Designing a minibinder against a DUF35 domain protein

The target is a DUF35 domain-containing protein from Alphaproteobacteria, possibly just one domain of it. The site is mostly a strand surface of aromatic and aliphatic side chains, bordered by loops.

Target sequence: MQIPNDAIESRPFQEAAERGVLLLKRCVDTGRVFHYPREHSPFTAGATEWVEATGLGEIYACSVARLAKPPYCIAYIKLDDGPIVLSNIDADDLDAVAIGQRVGVVFRPDDSGQMMPFFTPQASGSQGA

The starting binder, 89 residues long: GNIMIRLNITYDPETGIQDSDVELDDGEEISPEELYYLAAFGMNIMAEYRMETGEIPKKLTIELDLDEDELEELVEYFKDSEEAAYLLQ

Computed backbone of the complex, before any changes:
């Protein structure tokens, strides 16, 4: 994978991920928020800026690979911040994963030690008062 | 030669559960990595359909007739999440 881990801006993403914060990029020219950090806007080729995401969203589409070892769930997550992003669901019971379920981001290291975002189902009242 | 791949995607509106299944012609196999990205492809189509129509179909079949180069291109496309994210924005 050349572009995602070789993006000029990957250090800020990793530093924020170590704090449990998902960073997104915003096109300065249009104000549109997008995922996968890039130095230049995919919309205008112009400047971009980092923004902190809430890390909350809902499952928009999902598929559970039950025969995989270990099983996994791939999903598109509609973030409250706007973008729909490809990720994986981190859940104890993959058979209970459903479209529309509220999720929140968690970060786990991959085999190389890079922090990777996953989304986990949110319990009722997890937001706290 | 080409490989025929059938992605069968189902959705149960009572439970909200969406699931997918991959069928291949007799004797054909795909790698775990290819299976992962075929699932990503199927979910991309479902997300795009939902975004455009507001509907989640109870059943959708996607048929792909791909040679080895085309399958590799599909896998590389979704490994480069930039393009996948772009299509949904």
């Amino acid at each position: 994978m050349q572009i995602p881990n070789d993006a000029i801006e990957s250090r800020p993403f990793q530093e924020a991920a170590e704090r449990g914060v998902l960073l997104l990029k915003r096109c300065v020219d249009t104000g549109r928020v997008f995922h996968y950090p890039r130095e230049h806007s995919p919309f205008t080729a112009g400047a971009t800026e980092w923004v902190e995401a809430t890390g909350l969203g809902e499952i928009y589409a999902c598929s559970v690979a039950r025969l995989a070892k270990p099983p996994y769930c791939i999903a598109y997550i509609k973030l409250d911040d706007g973008p729909i992003v490809l990720s994986n669901i981190d859940a104890d019971d993959l058979d209970a994963v459903a479209i529309g379920q509220r999720v929140g981001v968690v970060f786990r290291p991959d085999d190389s030690g890079q922090m990777m975002p996953f989304f986990t189902p949110q319990a009722s009242g997890s937001q706290g008062a | 030669g080409n490989i025929m791949i059938r992605l069968n995607i189902t959705y149960d509106p009572e439970t909200g559960i969406q699931d997918s299944d991959v069928e291949l012609d007799d004797g054909e196999e795909i790698s775990p990595e290819e299976l992962y990205y075929l699932a990503a492809f199927g979910m991309n189509i479902m997300a795009e359909y939902r975004m455009e129509t507001g509907e989640i179909p109870k059943k959708l079949t996607i048929e792909l007739d791909l040679d080895e180069d085309e399958l590799e291109e599909l896998v590389e496309y979704f490994k480069d999440s930039e393009e996948a994210a772009y299509l949904l924005q």

The binder lays its first helix across target Y60, Y72, I74 and Y76, with a strand beside target C62, S63 and I99 and a C-terminal tail near target Y36 and I84. All structures and outcomes here are computed predictions, not measurements. Each candidate is made from, and compared with, the best design so far, and substitutions always name binder residues.

The first candidate is G16R/F78N/A84V. G16 makes a backbone hydrogen bond with target I99, while F78 and A84 graze target Y76. Predicted affinity falls. R16 keeps that bond and adds another, but N78 and V84 have no steady contact, and the shifted binder loses hydrophobic contact with target L86, which may contribute.

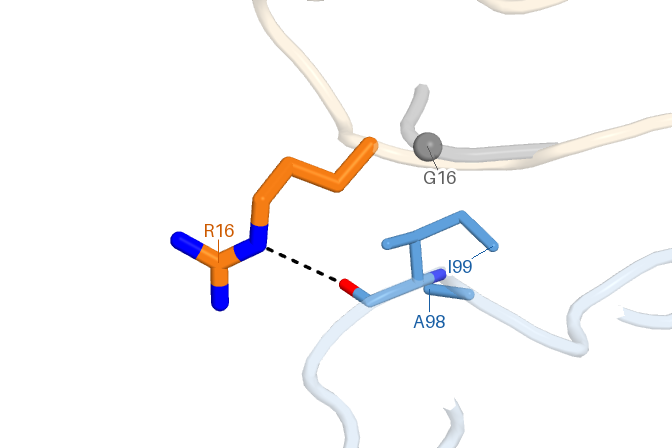
G16R beside target A98 and I99, with the old side chain gray, the new one orange and target residues blue. The close-ups each come from a single predicted structure, whose polar contacts are dashed; a bond that most other predictions lack is treated as absent in the text.

In I56W/S81W/L88W, the old residues touch target I99, target Y36, and target Y76 and I84, respectively. The result is a predicted loss. W56 and W88 merely keep the same partners and W81 leaves target Y36, so the added bulk seems to buy little.

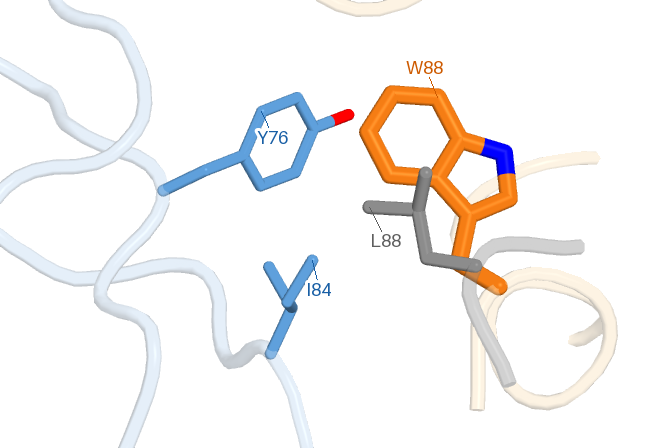
L88W with target Y76 and I84.

Q18E/A40V/N44L replaces hydrogen-bond partners of the target C62 backbone (Q18) and target Y76 (N44), plus an alanine against target L86. Predicted affinity holds about level, and the substitutions are not kept. Both bonds disappear, but V40 meets target I74, L44 still lies against target Y76, and binder S20 takes over the C62 backbone, perhaps compensating.

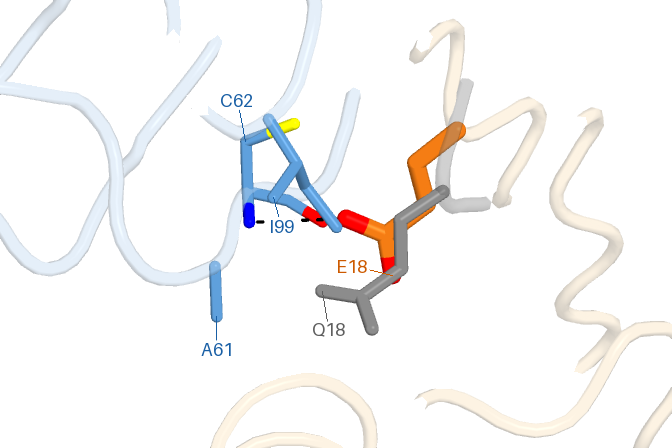
Q18E with target A61, C62 and I99.

Next is N44V/D80V/Q89I. N44 bonds to target Y76, D80 has no steady partner, and Q89 touches target F34 and bonds through its backbone to target R32. Predicted affinity falls sharply. V44 keeps only nonpolar contact, V80 finds nothing and I89 disengages. Since the previous candidate tolerated losing the N44 bond, that alone is an unlikely explanation.

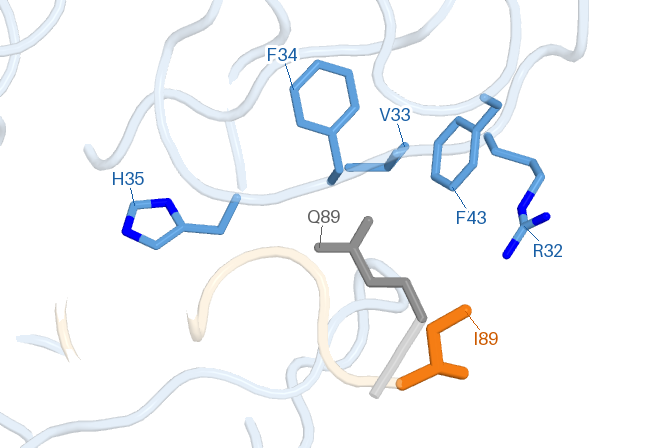
Q89I near target R32, F34, H35 and F43.

A39Q changes a helix alanine that only brushes target I74. This gives a predicted gain and becomes the best design so far. Q39 hydrogen-bonds to target Y72, probably because it has the length and polar tip that alanine lacks. The pose also shifts, bringing binder F78 to target L86 and binder E83 to target Y76.

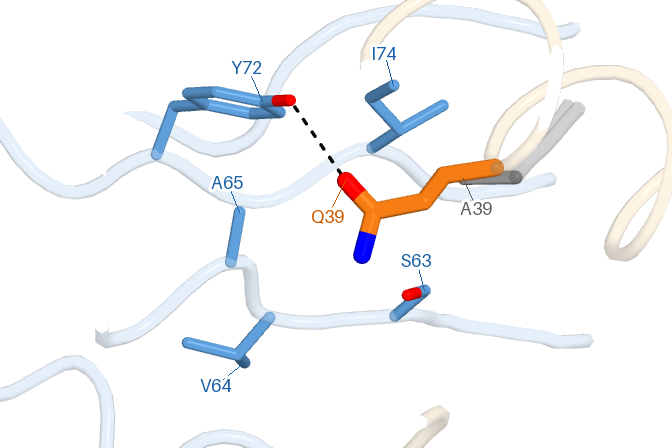
A39Q among target S63, V64, A65, Y72 and I74.

With Q39 in place comes Y36F/I56L/E83G. Binder Y36 rests on target Y72 and I74 and bonds to target N88, I56 touches target I99, and E83 bonds to target Y76. A large predicted loss follows. F36 keeps the ring contacts and L56 keeps its partner, but the bonds from the tyrosine hydroxyl and the glutamate are gone. Those losses, or a floppier tail with glycine, could be responsible.

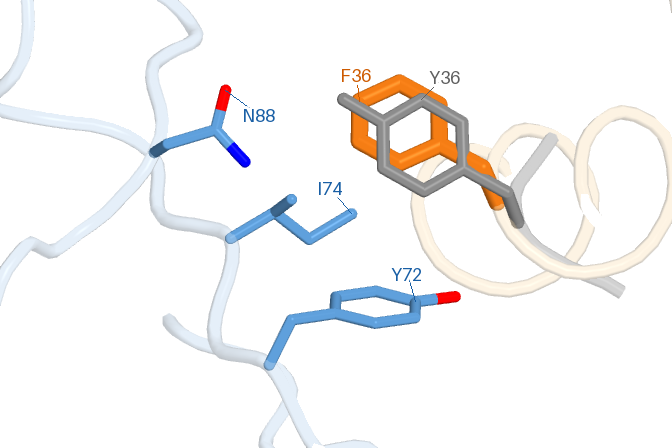
Y36F with target Y72, I74 and N88.

For A40Y/I56W/L87T, A40 now sits against target I74, I56 against target I99, and L87 against target L86 and S87. Predicted affinity drops. Y40 gains a bond to target Y76 and W56 reaches target A61, but T87 only skims target H35 and R38. The larger rings may displace the helix, as binder Y36 loses its bond to target N88.

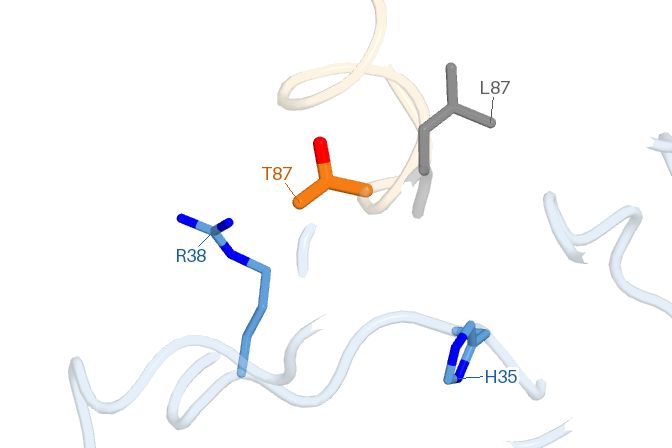
L87T near target H35 and R38, with the old binder laid onto the new pose.

I17W/N44F/A47W alters a strand residue loosely near target D95, the asparagine bonded to target Y76, and an alanine against target Y60 and Y76. The predicted loss is large. All the new rings touch the target, yet the N44 bond goes and binder M51 loses target Y60's hydrogen bond and its contact with target I84. Crowding under the helix is a plausible cause.

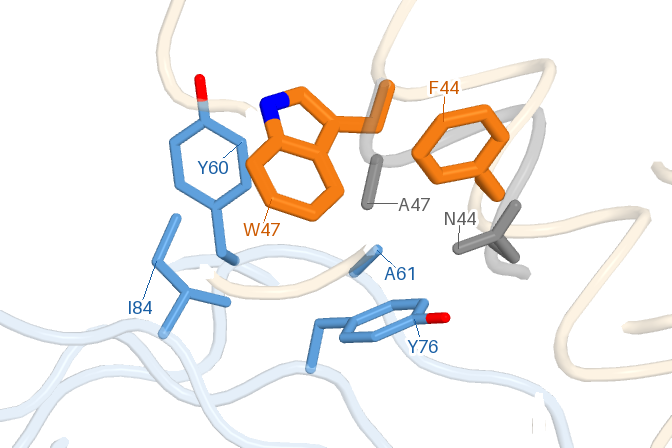
A47W and N44F with target Y60, A61, Y76 and I84.

K79R swaps a second-helix lysine that has no steady target contact. Predicted affinity falls. R79 just grazes target Q2, while binder F78 and E83 lose their partners as the pose shifts. The local contacts do not explain why so conservative a change does this.

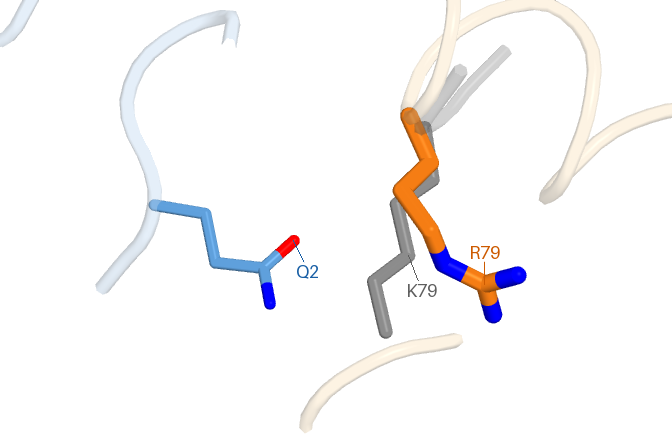
K79R near target Q2.

In Y11L/E82S/A85L, Y11 covers target I99, E82 and A85 touch target Y36, and E82 forms a salt bridge with target R38. Predicted affinity declines steeply. L11 hardly reaches its partner, S82 has none, and L85 moves to target Y76. Thinner contact at both ends of the site may be the cost.

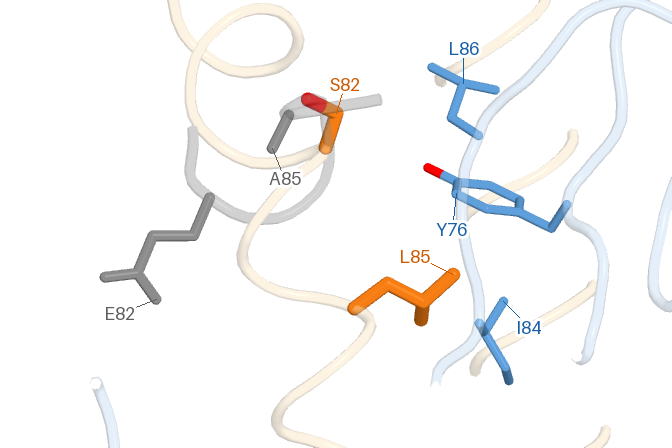
A85L and E82S near target Y76, I84 and L86, with the old binder laid onto the new pose.

L35I/A40D/A85Q changes a leucine that skims target Y72 and the alanines against target I74 and target Y36. It brings a large predicted loss. I35 makes no steady contact, Q85 bonds to target Y36, and D40 lies against target I74. A carboxylate on that hydrophobic surface is the likeliest culprit, though it is not tested alone.

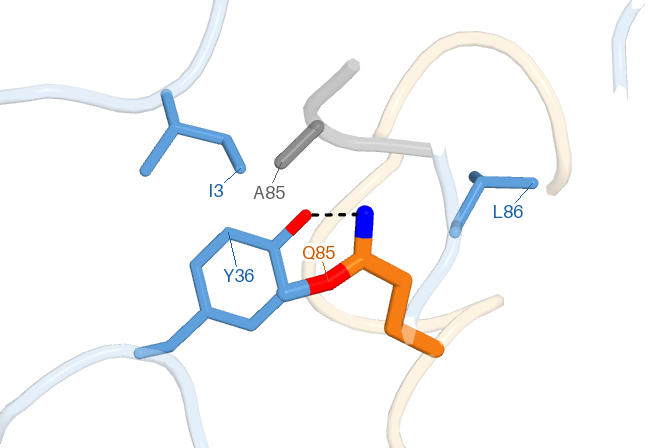
A85Q with target I3, Y36 and L86, with the old binder laid onto the new pose.

R50K replaces an arginine that lies against target Y60 and bonds to its backbone. Predicted affinity falls a long way. K50 keeps the contact but not the bond, and the bonds from binder N44 and M51 go too. With charge unchanged, arginine's reach and hydrogen-bonding geometry appear to be what holds this end of the helix.

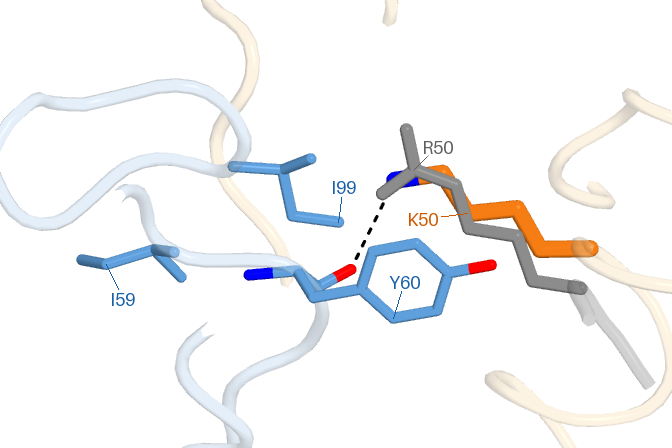
R50K with target I59, Y60 and I99.

Q18K concerns the glutamine that bonds to the target C62 backbone and touches target I99. The outcome is a large predicted loss. K18 makes only glancing contacts, and binder G16 loses its backbone bond to target I99. Glutamate was tolerated here alongside other substitutions, so lysine's length or positive charge may matter more than the missing C62 bond.

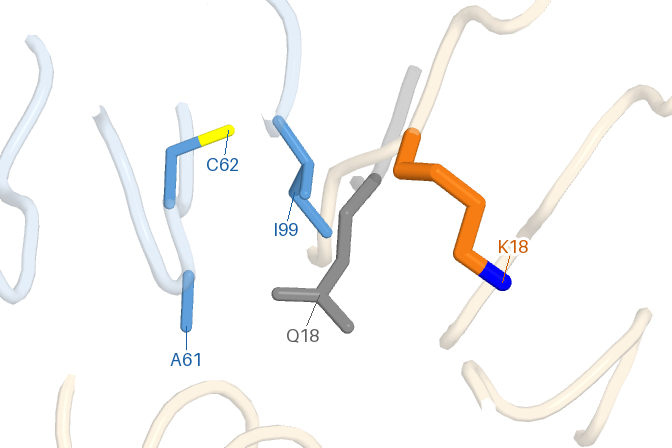
Q18K with target A61, C62 and I99.

In A40V/E82P/Y86S, A40 touches target I74, E82 contacts target Y36 and R38, and Y86 lies among target residues including H35, V85 and S87. Predicted affinity rises, making this the best design so far. V40 spans target I74 and L86, P82 rests against target Y36 and R38 without a salt bridge, and S86 bonds to the target I84 backbone. Binder A85 and L87 now make backbone bonds with target L86 and I84, suggesting a better-seated tail, though no substitution can be credited alone.

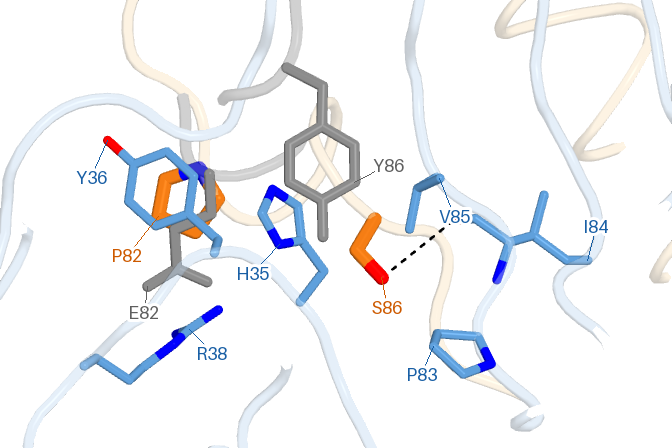
Y86S and E82P with target H35, Y36, R38 and I84, with the old binder laid onto the new pose.

On that background, S20A removes a hydroxyl bonded to target S63. Predicted affinity is essentially unchanged, and serine stays. A20 only brushes target S63 and V64, so the bond seems to contribute little.

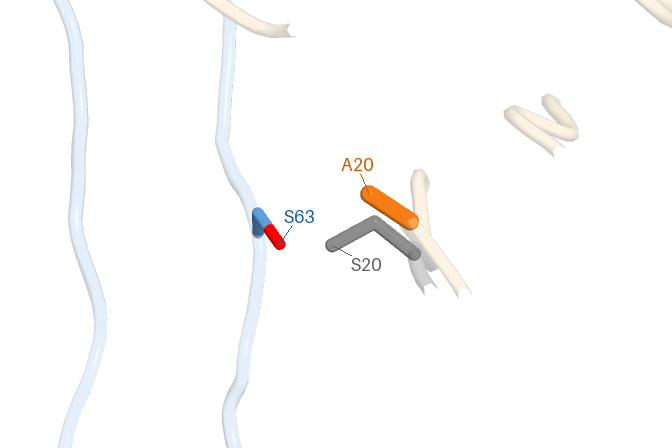
S20A beside target S63.

Y36H/M43K/A84L changes the tyrosine at target Y72, I74 and N88, a methionine nestled among target A61, C62 and I74 to Y76, and an alanine whose backbone bonds to target Y76. Predicted affinity plunges. The binder adopts a different pose, with H36 at target A65 to L67, K43 at target S63 and L84 disengaged. Putting polar residues in place of central hydrophobic contacts probably unseats the helix.

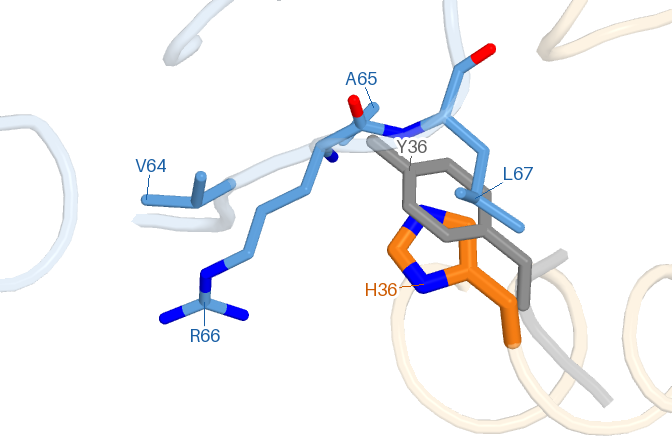
Y36H near target V64, A65, R66 and L67, with the old binder laid onto the new pose.

The best design overall carries A39Q/A40V/E82P/Y86S: GNIMIRLNITYDPETGIQDSDVELDDGEEISPEELYYLQVFGMNIMAEYRMETGEIPKKLTIELDLDEDELEELVEYFKDSPEAASLLQ

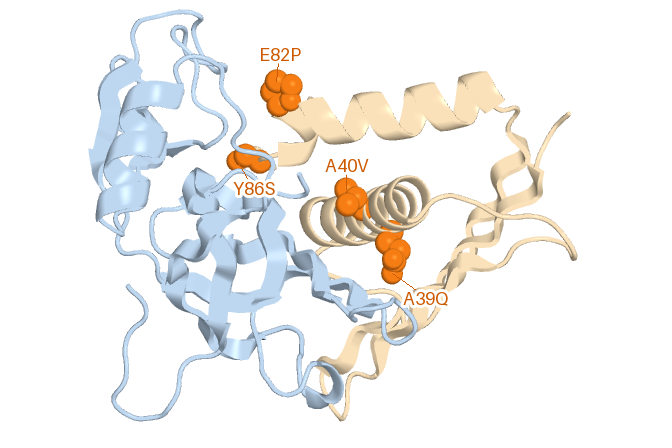
The final complex, with the target pale blue, the binder pale orange and side chains that differ from the start as orange spheres.

The predictions favor a helix with compact or flexible nonpolar residues at its center, here binder V40, M43 and A47 over target Y60, I74, Y76 and L86, flanked by well-placed hydrogen bonds. Single substitutions give the clearest support to binder Q39 toward target Y72, R50 at the target Y60 backbone, and Q18 rather than lysine beside target C62. Binder Y36 and N44, the cover that Y11 and I56 give target I99, and a tail with P82 and S86 running along target I84 to L86 look worth keeping, though that evidence comes from combined changes. The S20 bond and E82 salt bridge appear dispensable. The predictions argue against charge or large added rings under the helix, and against assuming that swapping lysine and arginine is harmless.